# Designing a minibinder for an ASCH domain-containing protein

The target is an ASCH domain-containing protein from Lactobacillaceae.

Target sequence: MCQIEDEVYDPFLPTLLISLHEEYVKEILTGQKVIEYRRRFFKDSFQAFVYTTGNNGGIQLFIKCAPLIRNNAKALAQIGREIQNDNYDEIYDYFMPKDDGCIIPILKSCAVKKVSLNQLRTVLPQIVIPQSYLFLDRPDKKDLLDFLLKQEYDDLIVNEWDERFAKIKKIVASNK

Starting binder sequence: EYYFTISSYDGYSIEDQVEDYFVEELGKSDDDIYASYVEEDKDGNPLFVIEDFDDNKYYFKLQ

Predicted starting complex, target first:
Amino acid sequence: MCQIEDEVYDPFLPTLLISLHEEYVKEILTGQKVIEYRRRFFKDSFQAFVYTTGNNGGIQLFIKCAPLIRNNAKALAQIGREIQNDNYDEIYDYFMPKDDGCIIPILKSCAVKKVSLNQLRTVLPQIVIPQSYLFLDRPDKKDLLDFLLKQEYDDLIVNEWDERFAKIKKIVASNK
Amino acid sequence: EYYFTISSYDGYSIEDQVEDYFVEELGKSDDDIYASYVEEDKDGNPLFVIEDFDDNKYYFKLQ
């Protein structure tokens, strides 16, 4: 088993902590989910440890993401339907109050041996699990980041984003 | 430390509304957000927090 630091981590890429519901974490780990929907998010490329929310929560996933693609609700719903067969109306309604949002392409994902909330707090007692995100790339988070980077990973998935982007290119161009 | 009370509105999550206030009312940018999370105040009520890259904390309560 290889550690995150050795094979998948890019020291020049911002490193975030984010949280997702268990269902979405499972979909990413199986390659079914290759985009994340957000109304607002960090705009550039990043890598992230993903905390699975719930009673048996913990960090189980590491992902690498391309810069977000911002658009209106119609375009984003069309993209979601085309890329991963998501329900158009659900996506549309999610974005419609402001008719504005983004998708975050998930380029790579891998499973991390689960790190519980108790383990995280042993390393950094005051760590909070973010509602949106937090950066791990600060001196006060160094011990936690170093700990997470030494975790073993498995089941690396590389999503073919260039192929998927080709399918939505006209949607992005025509609805902007 | 900065403290704000905001009125909620329909259609968006509470964290989206806090970030909307931060950007739209306080004149900040999404790029100013180092961390966005929730704490509990001493009474157990949610206290929403945004940290910027200059170690400033912005606290938000909903009414």

All structures and effects on binding described here are computed, not measured.

## p.Asp20Glu

Asp20, in the binder's helix, forms salt bridges with target Arg40 and Lys98. What does a longer acidic side chain do?

Prediction: The change is tolerated but gains nothing, so the starting design remains the current lead. The modelled complex is too uncertain to show what Glu20 touches.

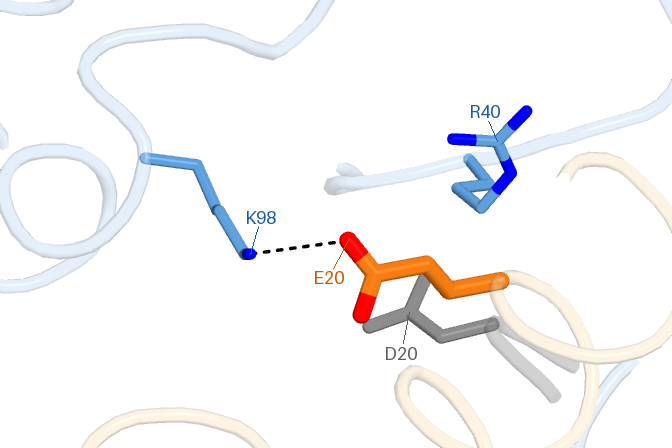
Close-up of p.Asp20Glu, with the old side chain in gray, the new one in orange, and target Arg40 and Lys98 in blue. Throughout, dashed lines are the polar contacts of just the one model drawn; the text counts only contacts that most of the models share.

## p.Phe53Gln

Phe53, in a binder loop, rests against target Phe135. What if it becomes a polar glutamine?

Prediction: This variant is level with the current lead and is not kept. The backbone of Gln53 hydrogen-bonds to target Arg138, and binder Asp30 settles against target Arg40, perhaps offsetting the lost aromatic contact.

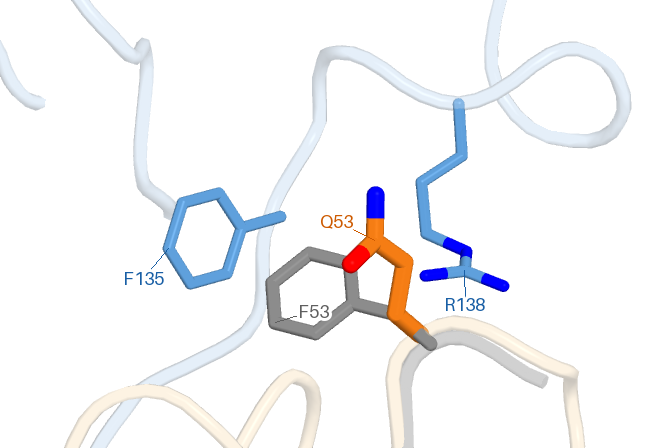
The p.Phe53Gln change beside target Phe135 and Arg138.

## p.Glu15Pro

The binder's helical Glu15 lies against target Gln131. How does proline fare here?

Prediction: Proline is tolerated, though not adopted. It still touches Gln131, and binder Asp30 again leans on target Arg40. Proline often disrupts helices, but this position may be early enough in the helix to accept it.

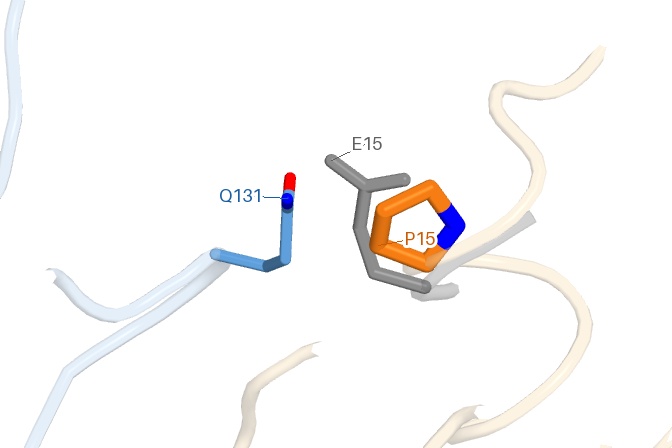
The p.Glu15Pro change beside target Gln131.

## p.Asp55Phe

Asp55, on the binder's fourth strand, makes a salt bridge with target Arg138. What happens when a ring replaces the charge?

Prediction: The effect is neutral, and the current lead stays. Phe55 lies against Arg138, possibly compensating for the salt bridge, while binder Asp30 gains packing with target Arg40.

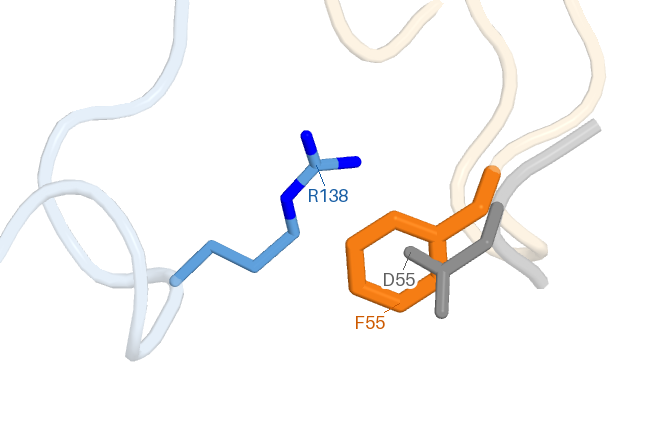
The p.Asp55Phe change beside target Arg138.

## p.Glu15Phe

What if binder Glu15, which touches target Gln131, becomes phenylalanine?

Prediction: The change is tolerated without benefit and is left behind. Glutamate, proline and phenylalanine all touch Gln131, suggesting that this contact depends little on side-chain chemistry.

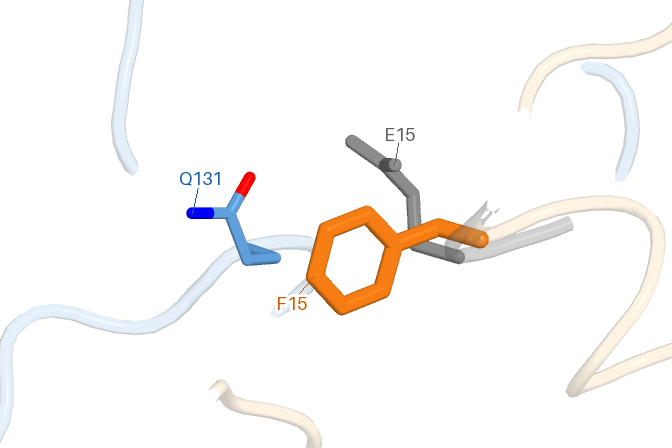
The p.Glu15Phe change with target Gln131.

## p.Asp31Glu

Binder loop residue Asp31 lies against target Lys43 and pairs with its charge. Does lengthening the acid matter?

Prediction: It makes no appreciable difference, so Asp31 stays. The variant cannot be placed reliably on the target, leaving its contacts unknown.

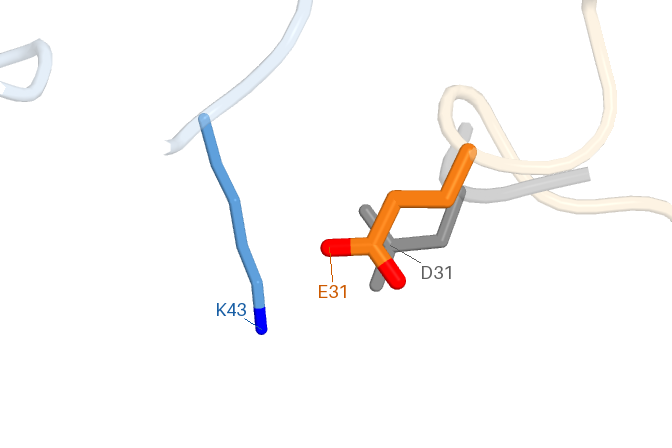
The p.Asp31Glu change with target Lys43.

## p.Glu19His + p.Ala35Leu + p.Phe53Trp

In the binder, helical Glu19 hydrogen-bonds to target Ser132, strand residue Ala35 touches target Leu134, and Phe53 meets target Phe135. What follows from bulkier residues at all three?

Prediction: The combination is damaging and is dropped. Crowding is conceivable, but there is no dependable model of the complex, and no single change can be blamed.

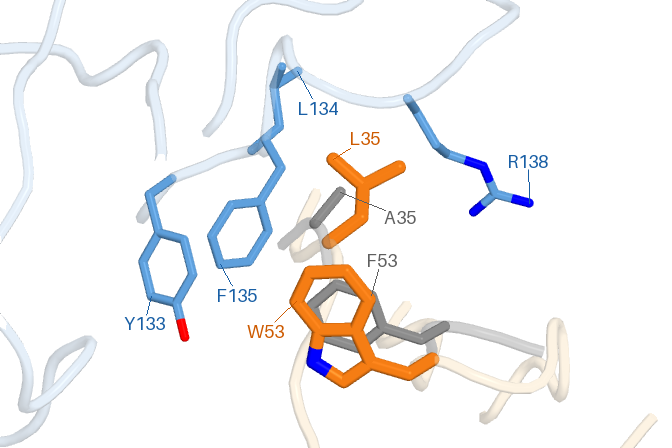
The p.Ala35Leu and p.Phe53Trp changes with target Tyr133, Leu134, Phe135 and Arg138.

## p.Val38Tyr

Val38, on the binder's second strand, contacts target Gln131. How does the larger tyrosine compare?

Prediction: Tyrosine is tolerated but does not displace the current lead. Where its ring sits against the target is unresolved.

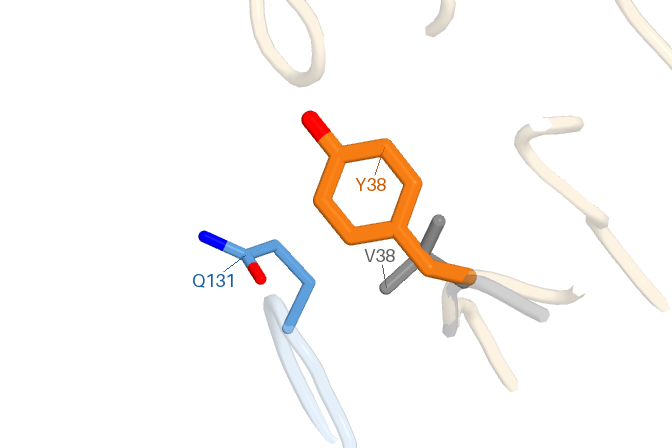
The p.Val38Tyr change near target Gln131.

## p.Gly11Asp + p.Ser13Asp + p.Phe53Asp

In the binder's loops, Gly11 grazes target Arg39 and Pro97, Ser13 just reaches that same arginine, and Phe53 rests on target Phe135. What do three aspartates bring?

Prediction: Together they are neutral and are not retained. Extra acid might seem suited to the nearby arginines, but the modelled arrangement is too doubtful to show whether salt bridges form.

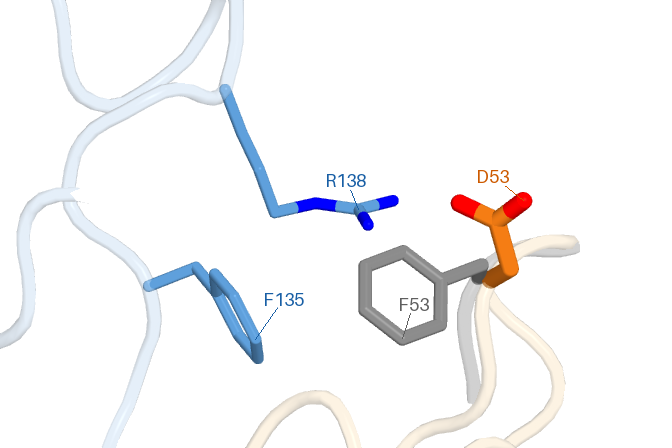
The p.Phe53Asp change near target Phe135 and Arg138.

## p.Phe53Arg

What if binder Phe53 trades its ring, which touches target Phe135, for a positive charge?

Prediction: Arginine is tolerated, with no change of lead. It only brushes target Arg138. Binder Ser36 loses a backbone hydrogen bond to target Gln131, while binder Asp30 gains packing with target Arg40. As with glutamine, the ring appears dispensable.

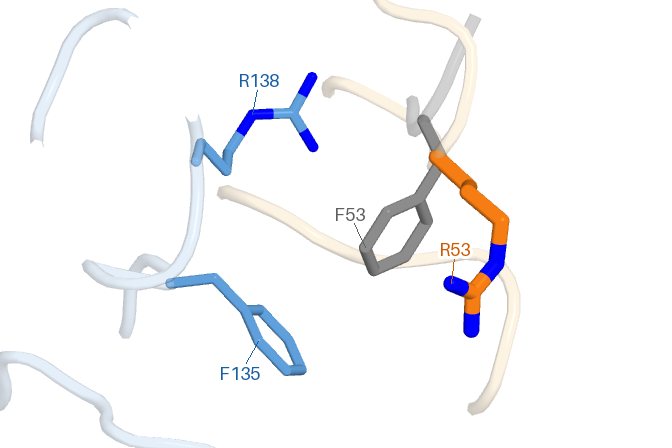
The p.Phe53Arg change with target Phe135 and Arg138.

## p.Ile33Tyr + p.Tyr37Trp + p.Asp52Asn

Binder loop residue Ile33 contacts target Tyr133. On the binder's strands, Tyr37 meets target Val128 and Asp52 skims target Arg138. How do two larger aromatics and a neutral amide fare?

Prediction: The set is tolerated, but the current lead stands. The binder's placement is too uncertain for contacts to explain the result.

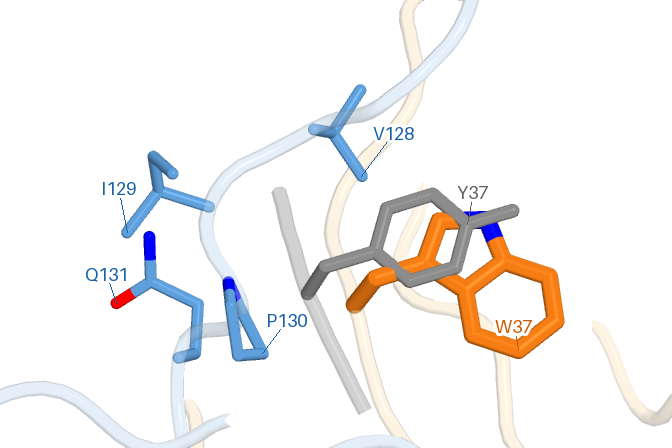
The p.Tyr37Trp change with target Val128, Ile129, Pro130 and Gln131.

## p.Tyr34Asp

Tyr34, on the binder's second strand, lies against target Phe135 and Arg138 and hydrogen-bonds to the Phe135 backbone through both backbone and side chain. What does a small acid do here?

Prediction: The change is advantageous, and this variant becomes the current lead. Asp34 keeps the backbone pairing and the Arg138 contact, and adds a salt bridge to that arginine, which binder Phe53 now also touches. The charge pairing probably outweighs the lost side-chain contacts with Phe135.

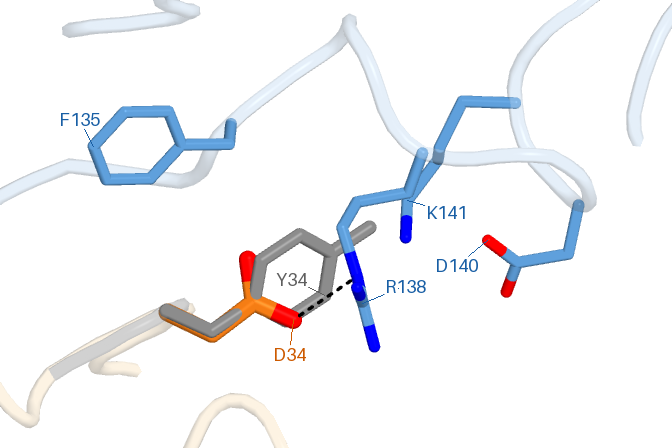
The p.Tyr34Asp change with target Phe135, Arg138, Asp140 and Lys141.

## p.Asp20Tyr

Binder Asp20 pairs with the charges of target Arg40 and Lys98. What if tyrosine takes its place?

Prediction: The swap is tolerated but not carried forward. Tyr20 lies against both residues and hydrogen-bonds to target Asp100, and binder Asp30 reaches target Phe41. The costs may cancel these gains: position 20 loses its salt bridges, binder Glu24 loses its own to Arg40, and binder Asp31 nears the like-charged target Asp44.

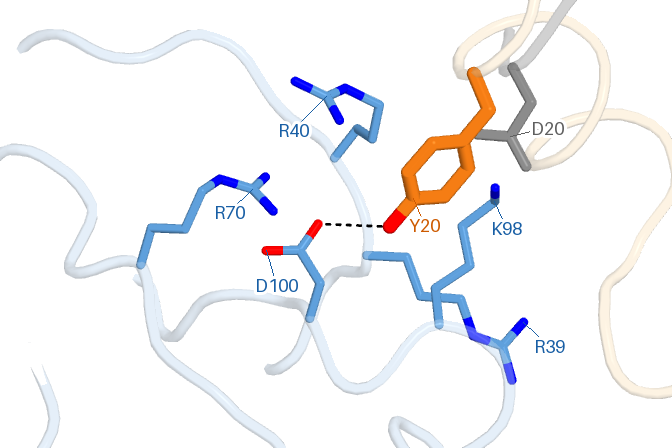
The p.Asp20Tyr change among target Arg39, Arg40, Arg70, Lys98 and Asp100.

## p.Ser36Val

Ser36, on the binder's second strand, pairs backbone to backbone with target Gln131 and Tyr133. What is the effect of valine?

Prediction: Valine is advantageous and joins Asp34 in the current lead. Both backbone bonds persist, Val36 nestles against target Ser132, and binder Phe48 now touches Gln131. Beta-branched residues favor strands, so valine may steady the pairing as well as add contact.

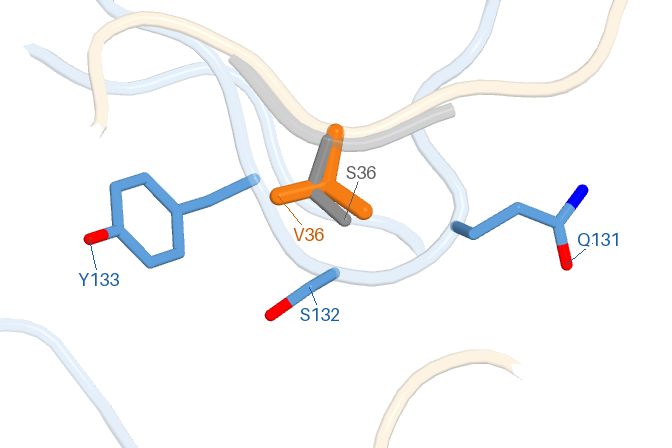
The p.Ser36Val change beside target Gln131, Ser132 and Tyr133.

## p.Glu19Met

Glu19, in the binder's helix, hydrogen-bonds to target Ser132. What happens with a flexible, nonpolar methionine?

Prediction: This change is highly advantageous and enters the current lead. Met19 and binder Asp30 both lie against target Arg40. Target Arg39 gains a salt bridge with binder Asp20 while losing its bonds to binder Gly11 and Asp16. Methionine plausibly suits the hydrocarbon stem of Arg40 and spares the cost of partly burying an acid.

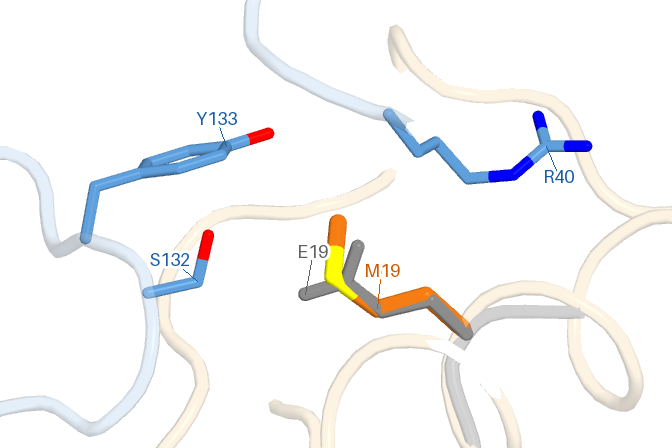
The p.Glu19Met change with target Arg40, Ser132 and Tyr133.

## p.Tyr9Ile + p.Asp20Glu + p.Asp31Asn

Binder loop residue Tyr9 grazes target Lys98. Binder Asp20 forms salt bridges with target Arg39, Arg40 and Lys98, and binder Asp31 forms one with target Lys43. What comes of changing all three?

Prediction: The combination is advantageous and becomes the current lead. Ile9 makes no lasting target contact, while Glu20 bridges Arg40 and Lys98 and lies along the lysine. Asn31 touches target Phe42 and Lys43 and hydrogen-bonds to the Lys43 backbone and target Asp44.

Elsewhere, binder Gly11 and Asp16 regain their bonds to Arg39, and binder Asp30 bonds to target Tyr133. Binder Tyr12 and Glu24 lose bonds to Lys98, as does binder Phe53 to target Arg138. An amide may suit the neighborhood of Asp44 better than an acid, but the credit cannot be assigned; p.Asp20Glu alone is neutral in the starting design.

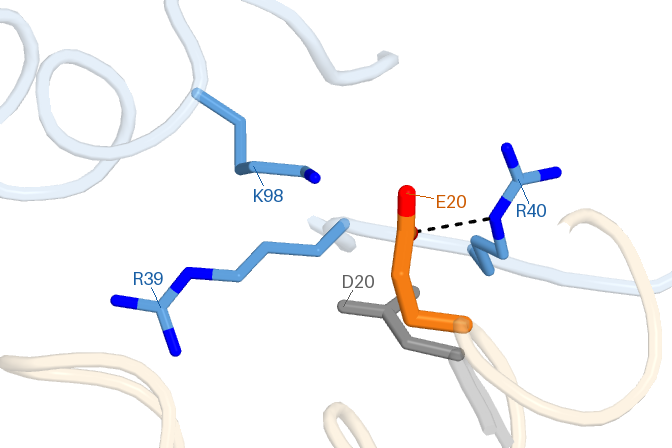
The p.Asp20Glu change with target Arg39, Arg40 and Lys98.

## p.Met19Thr + p.Ser29Tyr + p.Ala35Val

Binder Met19 now rests against target Arg40 and Ser132, binder loop residue Ser29 lightly touches target Lys43, and binder Ala35 meets target Leu134. How do threonine, tyrosine and valine compare?

Prediction: Together they are severely damaging, and the current lead is kept. No trustworthy arrangement of the complex emerges. Lost methionine packing or crowding at position 35 could contribute, but the changes cannot be separated.

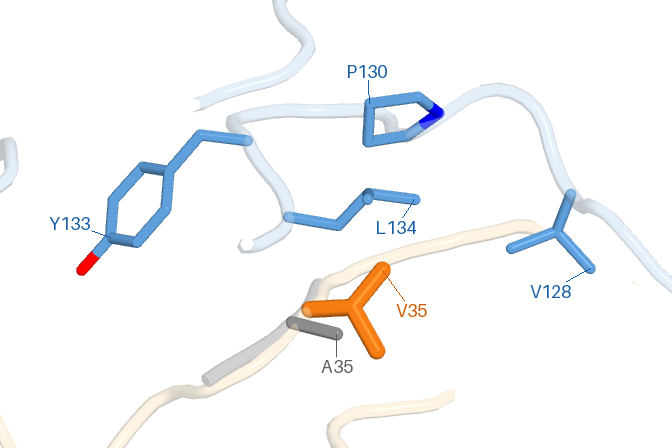
The p.Ala35Val change with target Val128, Pro130, Tyr133 and Leu134.

## Which design comes out ahead?

The best design carries p.Tyr9Ile + p.Glu19Met + p.Asp20Glu + p.Asp31Asn + p.Tyr34Asp + p.Ser36Val. It is predicted to be far better than the start, and its interface is modelled with confidence.

Final binder sequence: EYYFTISSIDGYSIEDQVMEYFVEELGKSDNDIDAVYVEEDKDGNPLFVIEDFDDNKYYFKLQ

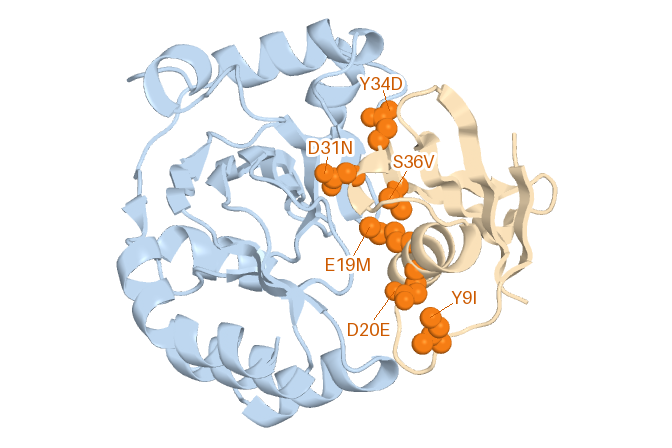
The whole final complex, with the target in pale blue, the binder in pale orange, and side chains that differ from the start as orange spheres.

## What does this target want from a binder?

The predictions favor a binder strand that pairs with the backbone of target Gln131, Tyr133 and Phe135, carrying an acid at position 34 for target Arg138 and a compact, beta-branched residue at 36.

On the binder's helix, they favor nonpolar methionine at 19 against target Arg40 and Ser132, the largest single gain. Around it, acids at 16, 20 and 24 meet target Arg39, Arg40 and Lys98. In the binder's loops, Tyr12 supplies packing, Asp30 pairs with target Arg40, and a neutral amide at 31 fits beside target Asp44, though its support comes only from a combined variant.

Binder positions 15, 53 and 55 accept quite different side chains without predicted gain. The combinations to avoid put histidine or threonine at 19 while enlarging Ala35, although each includes a third change and the individual culprits remain unknown.